User: What surface of the archaeal large ribosomal subunit protein uL23 does this 67-residue minibinder cover?

Target: MIIKSPYVTEKVTSMIDSNDTLEFLVNTNATKPQIKKALEDLYDVDVLAVRTMITSQGQKKAVVKLAGEGSANELATRLGLL

Starting binder: SPPLRLSPAEKDRRLRNVERYRREFQGKVAALRANPGAPDYRQRMKDNLDALGNVDEMERKIRAAVP

In silico complex, binder last:
């Protein structure tokens, strides 16, 4: 399992509209190409860019920029995050 | 996977967005090249070049779209 869950904070909510960006908790062994493919397969979206980092709690977080104006808002709505 | 179905107007709008994304990532590449001592230079360069590859892939899908 590559994608664990959406990662939602107040900062992430503001980035959804301003930069078409969502964040996810991912498997610690997941690579950026694996994360891109998993999101595109799971949600039928186009992923432009993936950055990854380790949180202070030892979890791997992916910062994901989607193609298409409003696409991150649309996906967040489908996932019940907004 | 099957080609996208896009009206000509939607195709044009998406191609304009493609050029905006390309300029954004090209600008990030240029900024990194102007600052070779930047923190995480190799990883940031790889990330931006990969993003340009993704933009190219997206452009190919849009140009292959059927009305």
């Amino acid at each position: 399992m590559i994608i664990k869950s959406p990662y939602v904070t107040e900062k992430v909510t503001s980035m959804i509209d301003s930069n078409d960006t969502l964040e996810f908790l991912v498997n610690t062994n997941a690579t950026k190409p694996q994360i891109k493919k998993a999101l595109e397969d799971l949600y039928d979206v186009d992923v432009l860019a993936v950055r990854t980092m380790i949180t202070s709690q030892g979890q791997k977080k992916a910062v994901v920029k989607l193609a298409g104006e409003g696409s991150a808002n649309e996906l967040a709505t489908r996932l019940g995050l907004l | 996977s099957p080609p996208l179905r896009l009206s000509p107007a939607e195709k044009d709008r998406r191609l304009r967005n493609v050029e905006r994304y390309r300029r954004e990532f090209q600008g990030k590449v240029a900024a990194l090249r102007a600052n070779p001592g930047a923190p995480d230079y190799r990883q940031r360069m790889k990330d931006n070049l990969d993003a340009l590859g993704n933009v190219d892939e997206m452009e190919r899908k849009i140009r292959a779209a059927v009305p």

Model: Two binder helices lie across a patch of strands and loops centred on the target's nonpolar L48, A49 and A67. Charged target residues surround it, including K32, K36 and E40 on a helix, D46 in a loop, and R51 and K65 on strands. All structures and binding effects here are inferred by computation, not observed.

User: The starting binder is our first working design. Its N54, on helix 2, rests against target K36 and L48 and hydrogen-bonds to the L48 backbone. Would N54->Y be expected to raise or lower binding?

Model: Lower it, most likely, and by a lot. The variant has no reliable bound arrangement. Tyrosine is probably too long to reproduce the short amide's hydrogen bond to the target backbone.

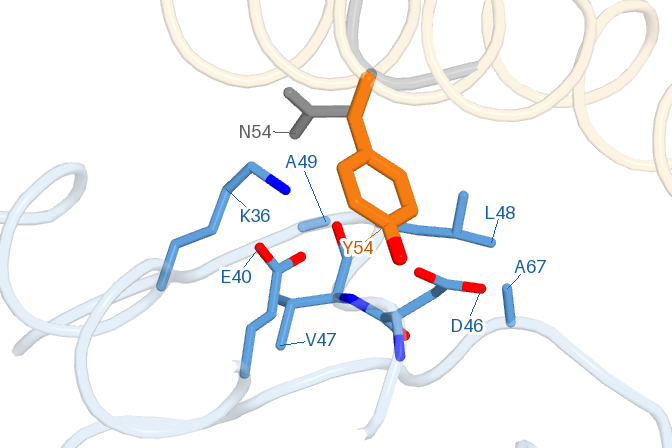
N54->Y is laid onto the earlier pose, with the old side chain gray, the new one orange, and target residues including K36 and L48 blue. Dashes in these pictures mark polar contacts in a single prediction; the text follows the consensus of the predictions, so the two can differ.

User: Binder A51, on helix 2, only grazes target L48 and A49. How does A51->L affect the predicted favourability of binding?

Model: It goes down sharply, and the binder's placement becomes uncertain. Alanine's light contact may reflect a tight space, where leucine would hold the helix away from the target strand.

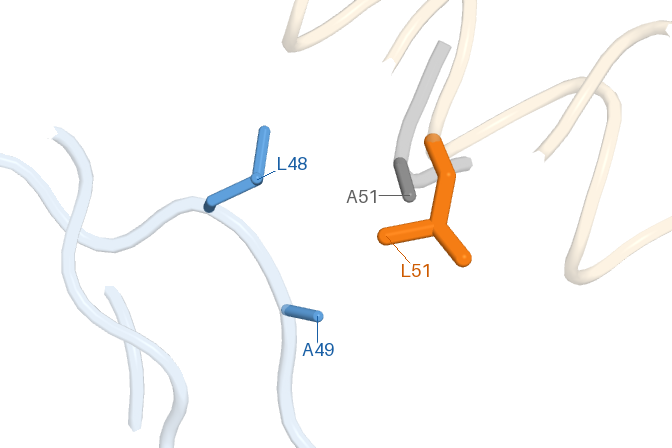
A51->L is shown beside target L48 and A49.

User: On helix 1, binder Y21 lies against target L48 and A67 and hydrogen-bonds to the backbone of G68. Does Y21->W do anything to binding at all?

Model: Yes, it is predicted to weaken it greatly. No dependable pose emerges. Tryptophan is still aromatic, but it has a different outline and lacks the hydroxyl, so it probably cannot combine the same packing and hydrogen bond.

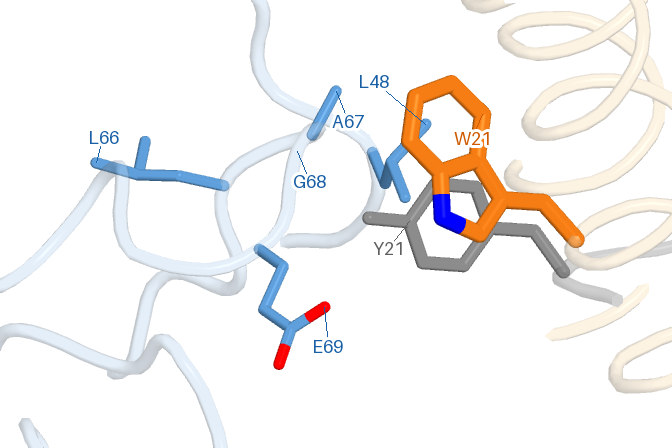
Y21->W is shown with target L48, A67, G68 and their neighbours.

User: Binder F25, on helix 1, contacts target A49 and K65. Is it true that F25->Y would leave binding unaffected?

Model: No, predicted binding rises, and the working design takes on F25->Y. The tyrosine packs against target L48 instead. The ring may sit better on the nonpolar centre, and no hydrogen bond from the added hydroxyl appears that would explain the gain.

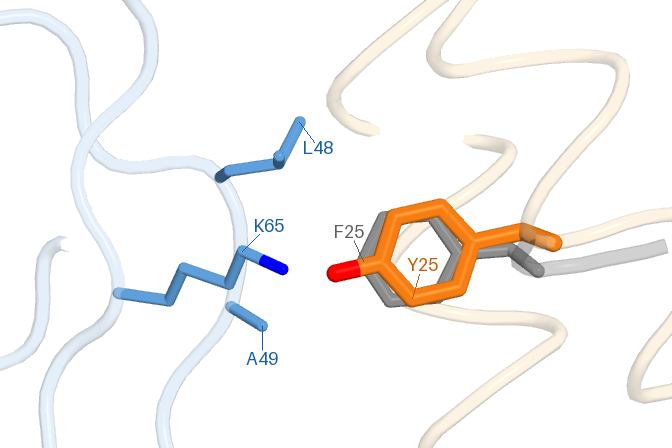
F25->Y is shown with target L48, A49 and K65.

User: Binder N48, on helix 2, has no lasting contact with the target. Does the N48->D design show enhanced predicted affinity over the working design?

Model: No, comparable. Aspartate also makes no persistent contact, so its charge seems to find no partner. The binder keeps N48.

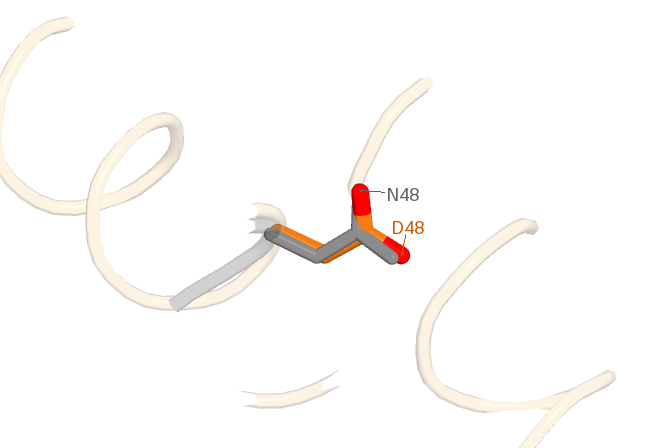
N48->D is shown on the binder, with no target residue close enough to draw.

User: Back at binder Y21, with its contacts to target L48, A67 and G68, would Y21->I be expected to raise or lower binding relative to the working design?

Model: Most likely lower it, severely. The binder cannot be placed with confidence. Isoleucine is hydrophobic, but it probably falls short of the ring's reach, and its side chain cannot hydrogen-bond to the target loop.

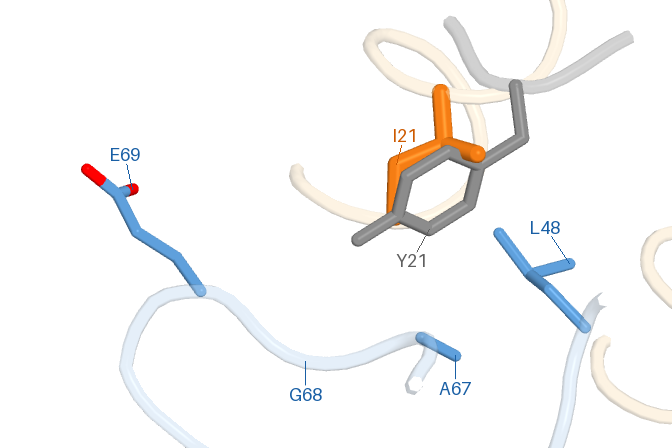
Y21->I is shown near target L48, A67, G68 and E69.

User: Binder E24, on helix 1, forms a salt bridge with target K65. How is the thermodynamic favourability of binding affected by E24->Q?

Model: It goes down a long way in the prediction, which leaves the pose unsettled. Glutamine has nearly the same size and shape as glutamate, suggesting that the negative charge facing the lysine is what matters.

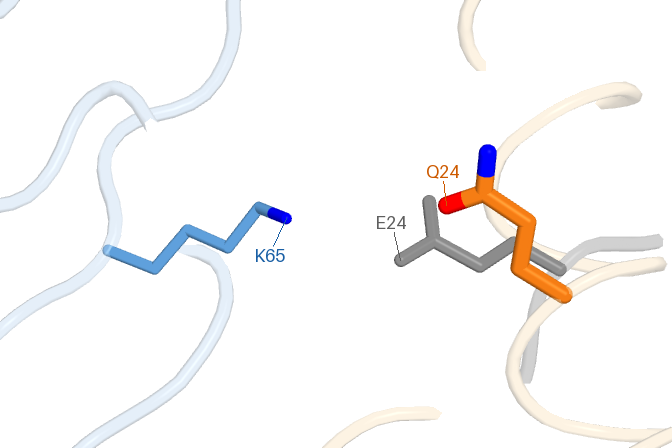
E24->Q is shown opposite target K65.

User: Binder D47, on helix 2, makes a salt bridge with target K32. Does D47->E do anything to binding?

Model: Not really, it is predicted to be neutral, so D47 stays. The longer glutamate lies against target R51 in place of pairing with K32. With two basic target residues nearby, an acid of either length may be suitable.

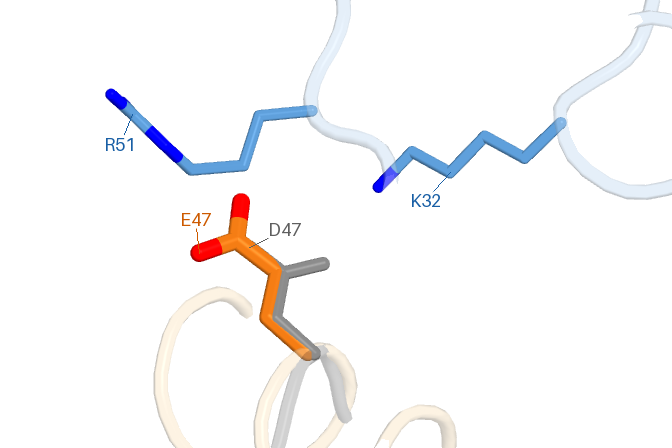
D47->E is shown with target K32 and R51.

User: Would Y21->V leave binding unaffected? It replaces the binder tyrosine that covers target L48 and A67 and bonds to G68.

Model: No, computed binding drops steeply, with no trustworthy pose. Valine is small and has no hydroxyl. Since tryptophan and isoleucine also fare badly, the position seems to need tyrosine's particular combination of a flat ring and a polar tip.

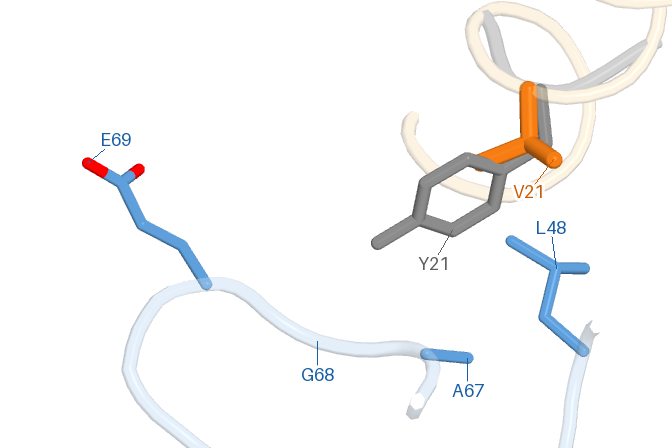
Y21->V is overlaid on the earlier pose beside target L48, A67, G68 and E69.

User: Binder E57, on helix 2, forms a salt bridge with target K36 but also sits near the like charge of target E40. Does E57->Q give enhanced affinity over the working design?

Model: No, predicted affinity is diminished. Glutamine only brushes target K36. Losing the salt bridge apparently costs more than is gained by easing any repulsion from target E40.

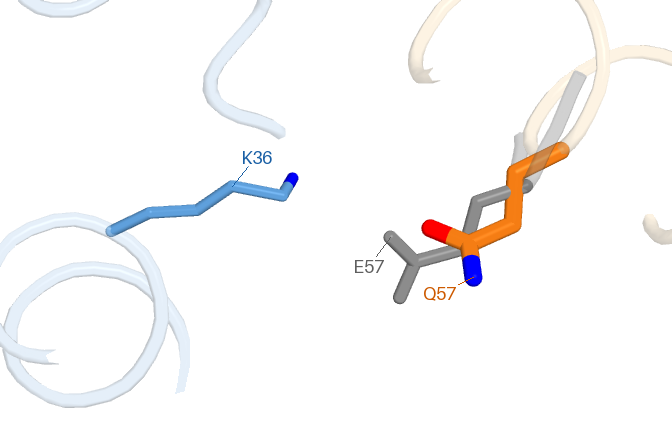
E57->Q is shown beside target K36.

User: Binder N54 sits against target K36 and L48, bonded to the latter's backbone. Would N54->W be expected to raise or lower binding?

Model: Lower it, most likely by a wide margin. As with tyrosine here, no convincing pose results. Both outcomes suggest that a bulky ring cannot stand in for a small polar group so close to the target strand.

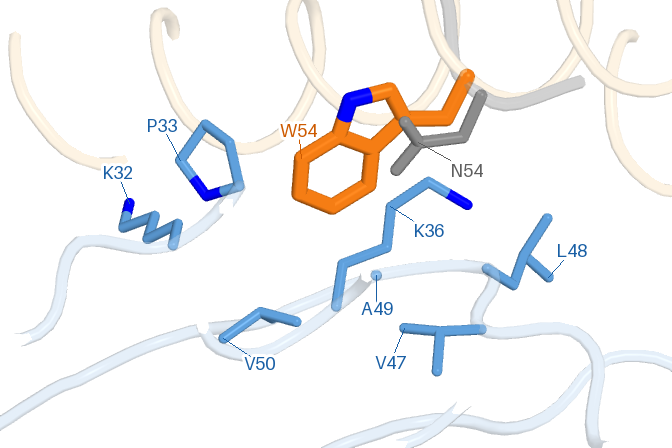
N54->W is shown among target residues including K32, K36, L48 and V50.

User: How does D47->G, which removes the binder side chain paired with target K32, affect the favourability of binding?

Model: It is computed to fall heavily, and the binding geometry is unresolved. Glycine gives up the charge that glutamate preserves. Its flexibility may also loosen helix 2, and this design cannot separate the two effects.

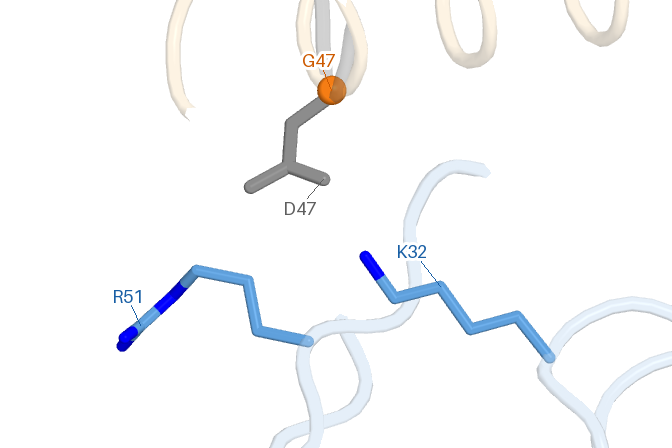
D47->G is shown near target K32 and R51.

User: Binder K46, on helix 2, makes no consistent contact with the target. Does K46->S do anything to binding at all?

Model: Yes, it strengthens predicted binding, and the working design becomes F25->Y + K46->S. Serine itself only skims target K32, but binder D50 gains a salt bridge with that lysine. Plausibly, the old binder lysine repels target K32 or competes for D50, one helical turn away, and removing it lets the pair form.

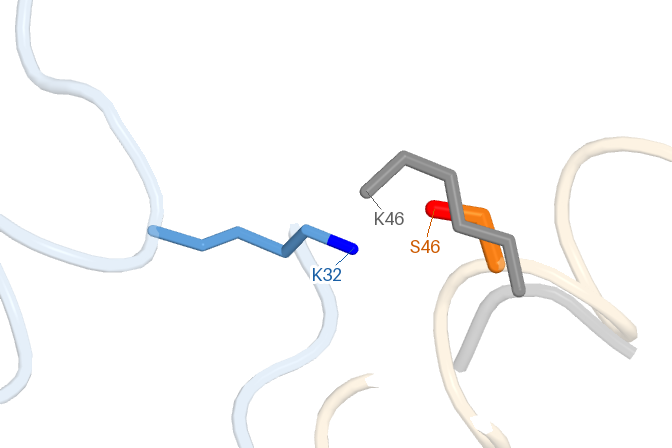
K46->S is shown with target K32.

User: Binder I62, toward the end of helix 2, also lacks a stable target contact. Is it true that I62->Y would leave binding unaffected?

Model: No, binding is expected to rise, and I62->Y joins the working design. The tyrosine rests on target D46 and hydrogen-bonds to it, while binder M58 picks up packing against target D46 and L48. A longer side chain with a hydroxyl probably reaches an acid that isoleucine cannot use, and may help seat this end of the helix.

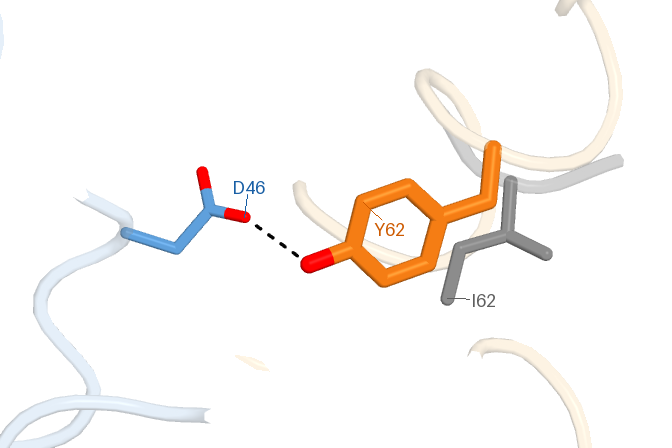
I62->Y is shown beside target D46.

User: Binder K11, on helix 1, has no regular partner on the target. Does the K11->R design show enhanced affinity over the working design?

Model: No, the modelled affinity is comparable. Arginine keeps the positive charge and likewise makes no sustained contact, which probably explains the indifference. The binder retains K11.

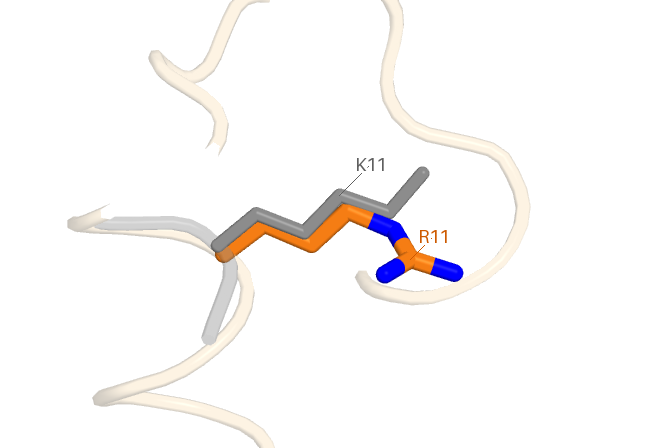
K11->R is shown with no target residue near enough to appear.

User: In the working design, binder D47 both pairs with target K32 and leans on target R51. Would D47->S be expected to raise or lower binding?

Model: Lower it, most likely, and substantially. Serine scarcely reaches target K32. Binder D50 also loses its salt bridge to that lysine, and binder M58 loses its packing on target L48. With glutamate tolerated and both glycine and serine costly, a negative charge here appears to help position the whole helix.

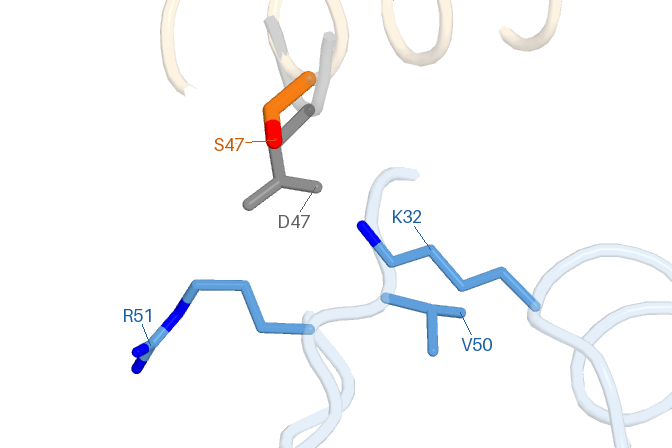
D47->S is shown with target K32, V50 and R51.

User: Binder V55, on helix 2, touches target L48 only lightly. How is the favourability of binding affected by V55->Y?

Model: It goes down markedly in the prediction, and no well-defined complex emerges. As at binder A51, there is probably too little room for a larger side chain over the target's central leucine.

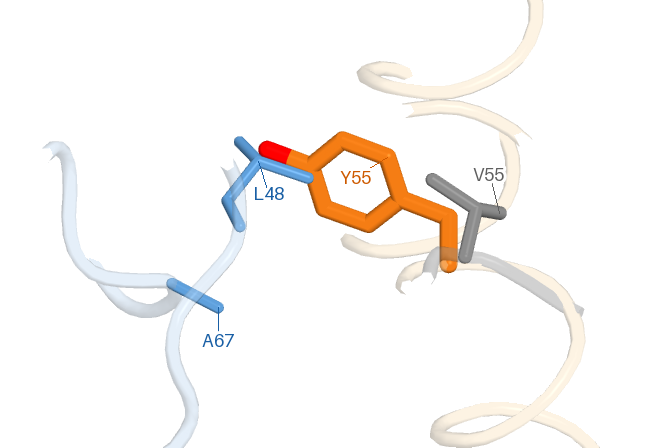
V55->Y is laid onto the earlier pose next to target L48 and A67.

User: Which design comes out best overall?

Model: The one carrying F25->Y + K46->S + I62->Y. It is predicted to bind far better than the starting binder, and its interface is modelled with confidence.

Its sequence is: SPPLRLSPAEKDRRLRNVERYRREYQGKVAALRANPGAPDYRQRMSDNLDALGNVDEMERKYRAAVP

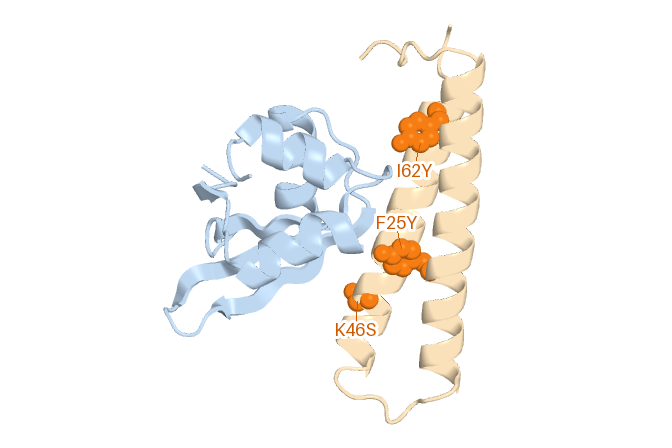
The whole final complex is shown with the target pale blue, the binder pale orange, and the side chains of F25->Y + K46->S + I62->Y as orange spheres.

User: What does this target want from a binder?

Model: The predictions favour close packing around target L48, supplied by binder Y21, Y25, N54 and M58. Two of these also hydrogen-bond to the target backbone, Y21 to G68 and N54 to L48, and neither tolerates any replacement tried. At binder position 25, tyrosine is preferred to phenylalanine.

Around that centre, they favour binder acids facing the target's lysines: E24 for K65, E57 for K36, and D47 and D50 for K32, with glutamate also acceptable at 47. Beside those last acids, serine suits binder position 46 better than lysine. Target D46 is served by a hydrogen bond from binder Y62 and a salt bridge from binder K61, though no edit tests that lysine.

The changes to avoid in the binder, by these predictions, are removing the charge at 24, 47 or 57, exchanging Y21 for another hydrophobic residue of the kinds tried, and adding bulk at 51, 54 or 55, where helix 2 seems to need compact side chains to lie close to the target.